A minibinder against nucleoside 2-deoxyribosyltransferase

The starting design is a helical minibinder of 74 residues that lays its first and third helices against the target, nucleoside 2-deoxyribosyltransferase. All structures and binding changes described here are computed predictions, not measurements.

Target sequence: MAIIYIAGPMTGLKDFNRDSFYLAELALKEQGHEVRNPACLPTDWTRYEDYVEVSLVMLGQCEAAVFLPGSDKSKGAQIEKDLAERSGIPDHSQLLADVWDALNVAYIANKGVA

Starting design: SEEEERRAEEGRLEIVRLVREFQRSGDIGEKEEILEEIEEEFERYRSLFSPDDIELFERIIDMLKEKLEEARAQ

Along the binder's first helix, Arg12, Leu13 and Val16 gather around the target's Leu26. Val16 also meets target Ala27, while Leu13 and Arg17 lie against target Glu30. The binder's Arg20 forms salt bridges with the target's Glu30 and Asp98 and rests against its Gln31 and Val99. Further along, binder Gln23 and Arg24 both touch target Asp98, the arginine pairing with its charge and the glutamine also hydrogen bonding to target Asp101.

On the third helix, the binder's Leu56 meets target Asp19, its Arg59 meets target Ala109, and its Ile60 sits against target Leu23 and Ala102. Binder Met63 covers the target's Asp101, Ala102 and Val105. Salt bridges join binder Glu55 to target Lys14 and binder Lys67 to target Asp101, while binder Asp52 lies near the like charge of target Asp15.

Step 1. The first mutant changes aspartate 62 to alanine; predicted binding to the target is preserved. Although this position belongs to the binder's third helix, neither side chain keeps up any contact with the target, which probably explains why the charge can go at no evident cost. The mutation is not kept, and the starting sequence remains the working design.

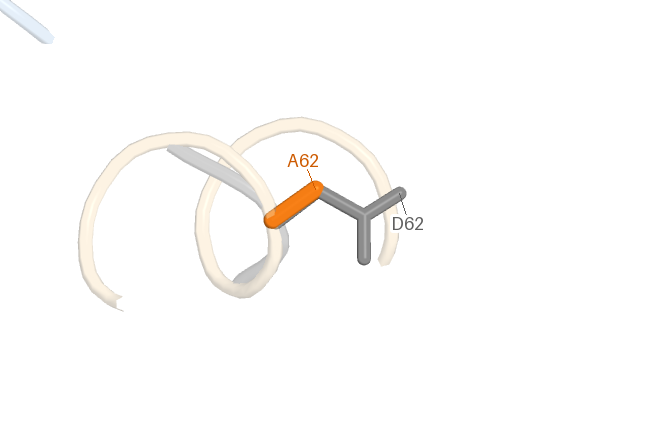
Aspartate 62 to alanine, with the old side chain gray and the new one orange; target residues, blue in close-ups, are too distant to be drawn here. Dashes in these pictures mark polar contacts in a single prediction; the text follows the consensus of the predictions, so the two can differ.

Step 2. When glutamine 23 to glutamate and lysine 67 to phenylalanine are introduced into the working design, predicted binding is greatly weakened. Both original residues engage target Asp101, through a hydrogen bond and a salt bridge respectively. The variant cannot be placed reliably on the target, so its contacts are unknown. Plausibly, adding a negative charge beside the target's Asp98 and Asp101 while removing a positive one suits this acidic patch poorly, but the effects cannot be separated. Both mutations are dropped.

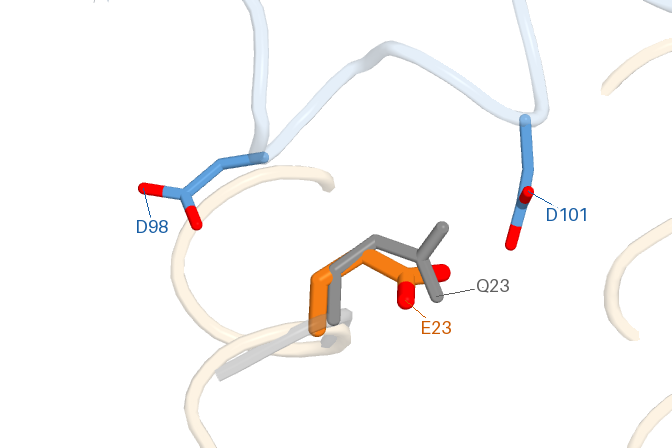
Glutamine 23 to glutamate, with the variant laid onto the earlier design's pose beside target Asp98 and Asp101.

Step 3. In terms of predicted binding, methionine 63 to tyrosine is a large step backward from the working design. The flexible methionine on the third helix lies across the target's Asp101, Ala102 and Val105, whereas the tyrosine variant has no dependable docked arrangement. A broad, rigid ring may be unable to fit so close to the target helix. Methionine stays.

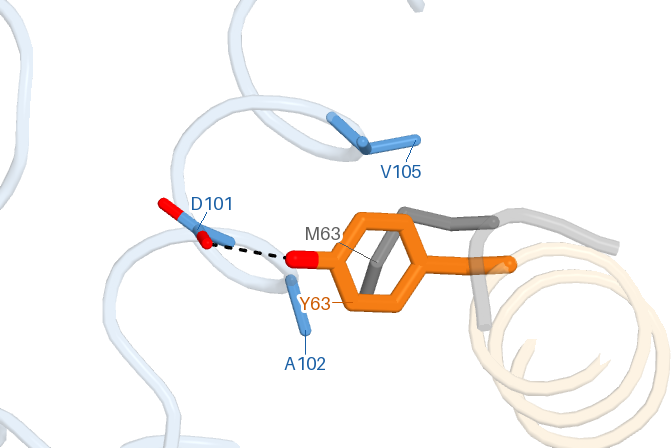
Methionine 63 to tyrosine, with target Asp101, Ala102 and Val105.

Step 4. The glutamine 23 to asparagine variant looks, as modelled, like a better binder than the working design. The amide, now one methylene shorter, keeps the contact with target Asp98 and the hydrogen bond to target Asp101, and adds a hydrogen bond to the backbone of Asp98. Elsewhere, binder Arg24 loses its salt bridge to that same Asp98, and binder Lys67 sits less closely against target Asp101. The backbone bond, made by a side chain with less freedom to lose, appears to outweigh these losses. Asn23 enters the working design.

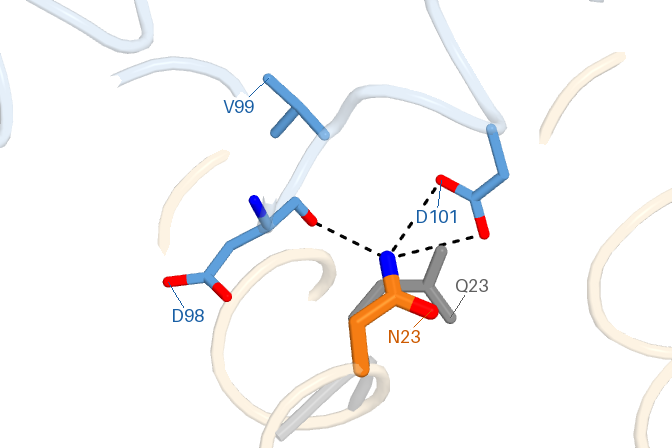
Glutamine 23 to asparagine, with target Asp98, Val99 and Asp101.

Step 5. Once arginine 20 to histidine is in the sequence, affinity is expected to be much lower. The arginine reaches from the first helix to pair with the target's Glu30 and Asp98, lying along its Gln31 and Val99. With histidine, no trustworthy placement emerges. The short, largely uncharged ring probably cannot span these two segments of the target as a long, flexible chain can. The mutation is discarded.

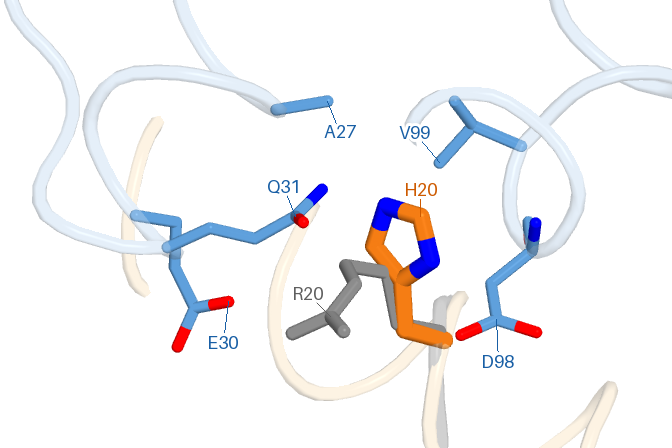
Arginine 20 to histidine, superimposed on the earlier design's pose among target Ala27, Glu30, Gln31, Asp98 and Val99.

Step 6. Within the binder, the change of arginine 12 to tyrosine sharply decreases computed affinity for the target. The arginine, on the first helix, leans against target Leu26, and after the mutation the binder's position is uncertain. An aromatic ring may be awkward here, but the modest original contact does not explain so large a loss. Arginine is retained.

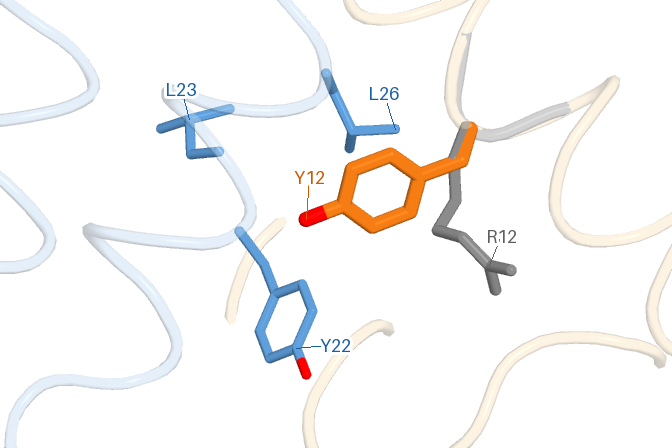
Arginine 12 to tyrosine, overlaid on the earlier design's pose near target Tyr22, Leu23 and Leu26.

Step 7. This mutant combines arginine 24 to lysine with isoleucine 60 to valine; predicted binding is diminished. Lysine touches target Asp98 just as arginine does. On the third helix, valine keeps isoleucine's contact with target Ala102 but, being a carbon smaller, no longer reaches target Leu23. That lost hydrophobic contact is a reasonable suspect, though the lysine may contribute. Neither mutation is carried forward.

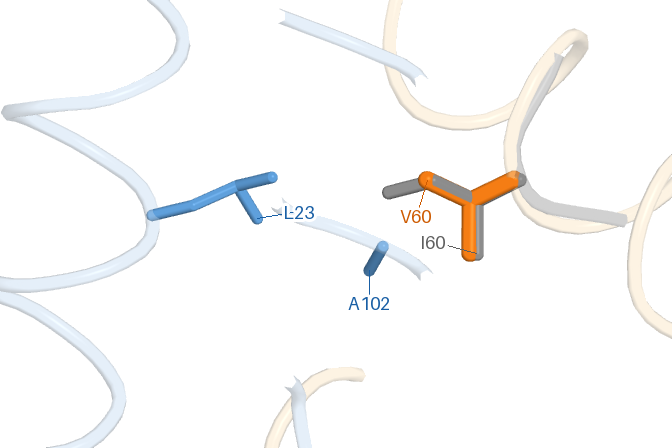
Isoleucine 60 to valine, with target Leu23 and Ala102.

Step 8. When isoleucine 60 to glutamine is introduced into the working design, modelled binding is severely weakened. The isoleucine's partners, target Leu23 and Ala102, have purely nonpolar side chains, and the glutamine variant finds no convincing seat on the target. An amide here would presumably give up water without gaining hydrogen bonds in return. The working design is unchanged.

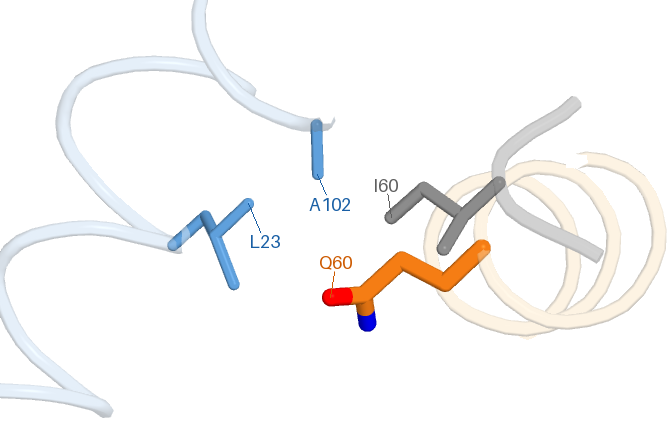
Isoleucine 60 to glutamine, with target Leu23 and Ala102.

Step 9. In terms of computed binding, isoleucine 60 to tyrosine is a major setback. Again the complex is too uncertain for new contacts to be read. Tyrosine offers ample nonpolar surface, but its long, flat, hydroxyl-tipped ring may not fit the space beside target Leu23 and Ala102. Together with the valine and glutamine variants, this suggests a site selective for both size and aliphatic character. Isoleucine stays.

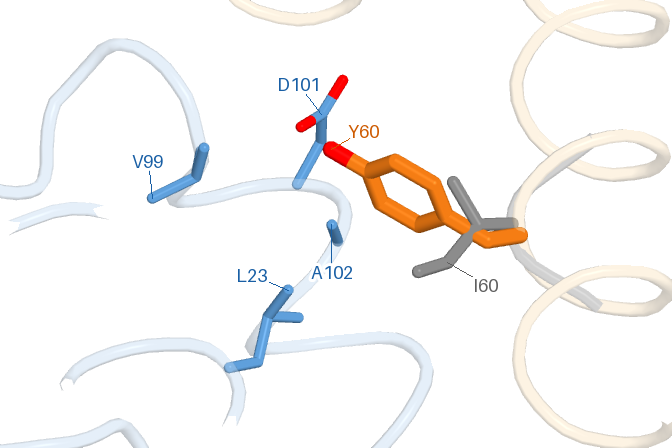
Isoleucine 60 to tyrosine, laid onto the earlier design's pose with target Leu23, Val99, Asp101 and Ala102.

Step 10. The variant with leucine 13 to histidine and isoleucine 60 to valine looks, in prediction, like a worse binder than the working design. On the first helix, leucine's nonpolar contact with target Leu26 gives way to a histidine that touches and hydrogen bonds to target Glu30. Binder Arg20 now lies against that glutamate without forming a salt bridge. Valine once more meets target Ala102 but falls short of target Leu23. Each mutation thus gives up a hydrophobic contact, and either or both could account for the decline. Both are set aside.

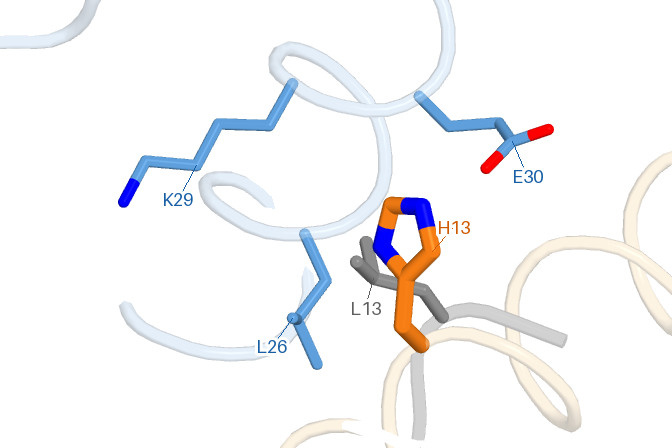
Leucine 13 to histidine, with target Leu26, Lys29 and Glu30.

Step 11. Once glutamate 4 to aspartate and arginine 20 to methionine are in the sequence, affinity is predicted to be higher. Position 4, early in the first helix, has no lasting contact in either form. Methionine gives up arginine's salt bridges but still lies against the target's Gln31, Asp98 and Val99, and adds its Ala27. Elsewhere, binder Arg24 regains its salt bridge with target Asp98, binder Glu9 hydrogen bonds to target Tyr22, and binder Leu56 reaches target Leu23, while binder Arg12 eases away from target Leu26. The contacts suggest that reach and nonpolar surface matter more than charge at position 20, although neither mutation is tested alone. Both join the working design.

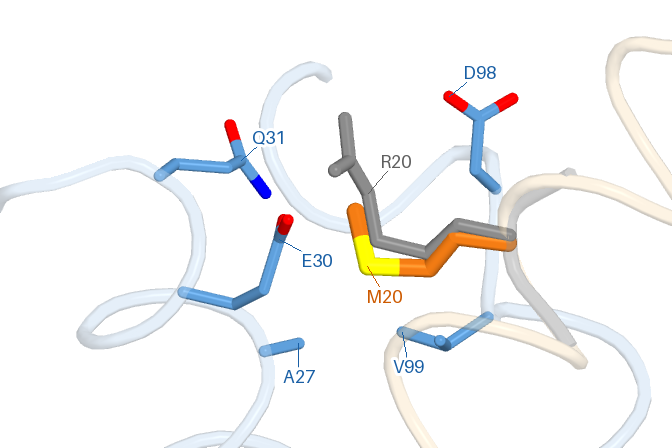
Arginine 20 to methionine, with target Ala27, Glu30, Gln31, Asp98 and Val99.

Step 12. Within the binder, changing glutamate 9 to lysine and leucine 56 to arginine greatly decreases predicted affinity. In the working design, the glutamate hydrogen bonds to target Tyr22, and the leucine nestles among target Asp19, Leu23 and Ala106. The variant has no well-defined binding mode. Lysine cannot accept a hydrogen bond as glutamate does, and arginine would bring charge into a partly nonpolar site, so either may be at fault. Neither is kept.

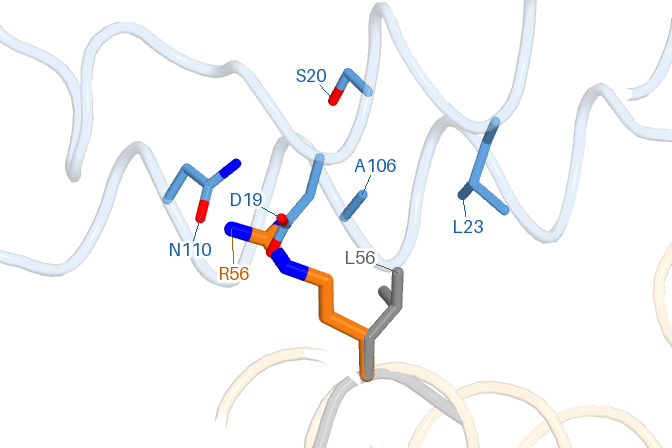
Leucine 56 to arginine, superimposed on the earlier design's pose near target Asp19, Ser20, Leu23, Ala106 and Asn110.

Step 13. This mutant changes aspartate 52 to arginine; predicted binding is enhanced. In the working design, this third-helix aspartate forms a salt bridge with target Lys14. Arginine instead lies against the neighbouring loop residue, target Asp15, and pairs with its charge. A carboxylate that faced a like charge in the starting design now has a complementary partner, which probably underlies the gain. The improvement comes even though binder Glu9 and Arg12 lose their hydrogen bonds to target Tyr22. Arg52 is carried forward.

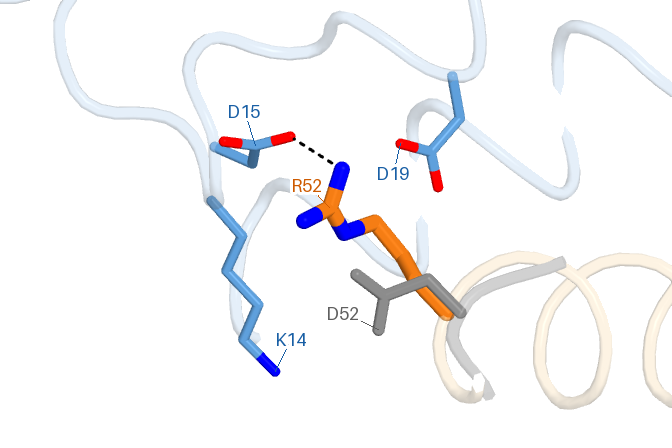
Aspartate 52 to arginine, with target Lys14, Asp15 and Asp19.

Step 14. When methionine 20 to valine is introduced into the working design, computed binding is much weaker. Methionine by now touches the target's Ala27, Glu30, Gln31, Asp98 and Val99, of which valine retains only Asp98. Binder Asn23 also loses its close fit against that aspartate. Hydrophobicity alone is evidently insufficient: like histidine, the short, branched valine seems to lack the reach that arginine and methionine share. Methionine remains.

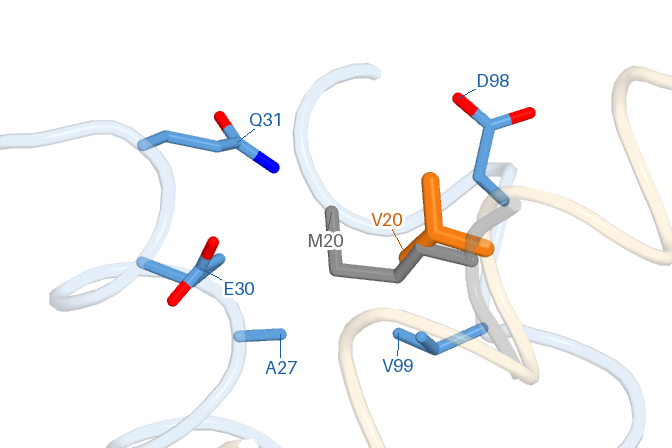
Methionine 20 to valine, with target Ala27, Glu30, Gln31, Asp98 and Val99.

Step 15. In terms of modelled binding, arginine 12 to leucine together with leucine 56 to isoleucine falls far behind the working design. Position 12 is marginal in both forms, with arginine grazing target Leu26 and leucine brushing target Tyr22 and Leu26. At position 56, isoleucine keeps target Asp19 and Ala106 but loses target Leu23, and binder Met20 also slips away from target Gln31. Branching nearer the backbone may spoil the fit at position 56, but the earlier loss on replacing binder Arg12 cautions against blaming isoleucine alone. Both mutations are dropped.

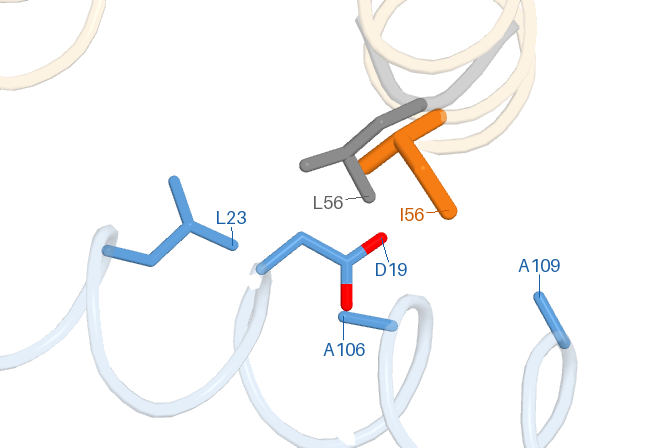
Leucine 56 to isoleucine, with target Asp19, Leu23, Ala106 and Ala109.

Step 16. The variant with glutamate 9 to aspartate and arginine 24 to methionine is predicted to be a far worse binder than the working design. The glutamate only skims target Leu26, whereas the arginine rests on target Asp98 and forms a salt bridge with it. The variant cannot be positioned with any assurance. Losing the positive charge beside that aspartate is a plausible cause, though the paired mutations leave it unproven. Neither is adopted.

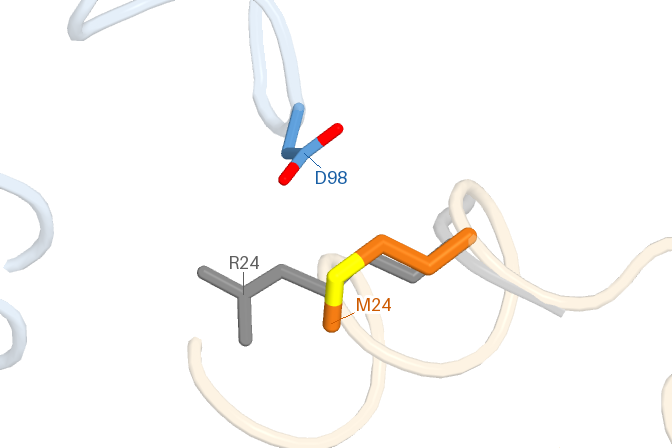
Arginine 24 to methionine, with target Asp98.

Step 17. Once valine 16 to tyrosine and arginine 52 to tyrosine are in the sequence, expected affinity is far lower. The small valine fits against target Leu26 and Ala27, and the arginine pairs with target Asp15. No reliable complex is obtained with the tyrosines. One ring may crowd the first helix against the target, and the other cannot make a salt bridge, but their shares in the loss are unknown. The working design stands.

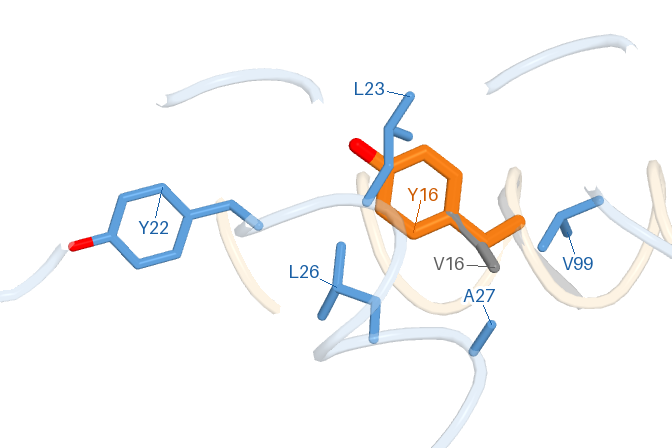
Valine 16 to tyrosine, overlaid on the earlier design's pose among target Tyr22, Leu23, Leu26, Ala27 and Val99.

The best design overall is the one reached in step 13, carrying glutamate 4 to aspartate, arginine 20 to methionine, glutamine 23 to asparagine and aspartate 52 to arginine. It is predicted to bind far better than the starting design, and its interface is modelled with confidence.

Final design: SEEDERRAEEGRLEIVRLVMEFNRSGDIGEKEEILEEIEEEFERYRSLFSPRDIELFERIIDMLKEKLEEARAQ

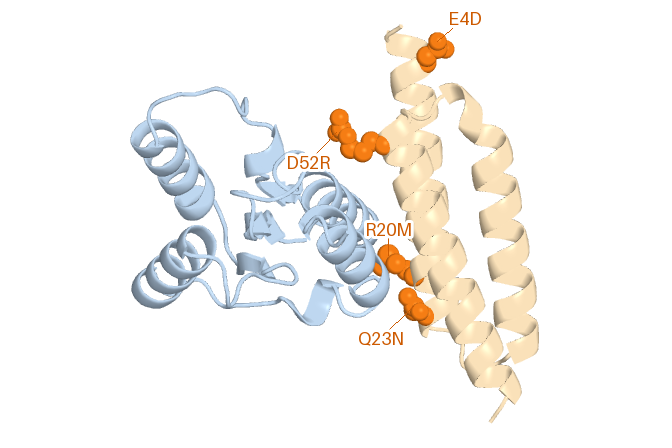
The whole final complex, with the target pale blue, the binder pale orange and the side chains that differ from the start as orange spheres.

For this target, the predictions favor a closely fitted, nonaromatic hydrophobic centre. On the binder's first helix, Leu13 and Val16 cover the patch at target Leu26 and Ala27, and position 20 does best with a long, flexible chain such as methionine, spanning from target Ala27 to target Val99. On the third helix, Leu56, Ile60 and Met63 cover the target's Leu23, Ala102, Val105 and Ala106.

Around that centre, the predictions favor partners for the target's aspartates: binder Arg52 for Asp15, binder Arg24 for Asp98, binder Lys67 for Asp101, and the short amide of binder Asn23 for the backbone of Asp98 and for Asp101. They also favor keeping binder Arg12, for reasons its contacts leave unclear. They disfavor tyrosine at binder positions 12, 60 and 63, short side chains at 20 and a polar amide at 60. With less certainty, since the evidence comes from paired mutations, they also disfavor added bulk at 16, substitutions that lose touch with target Leu23, and removing the positive charges at 24 and 67.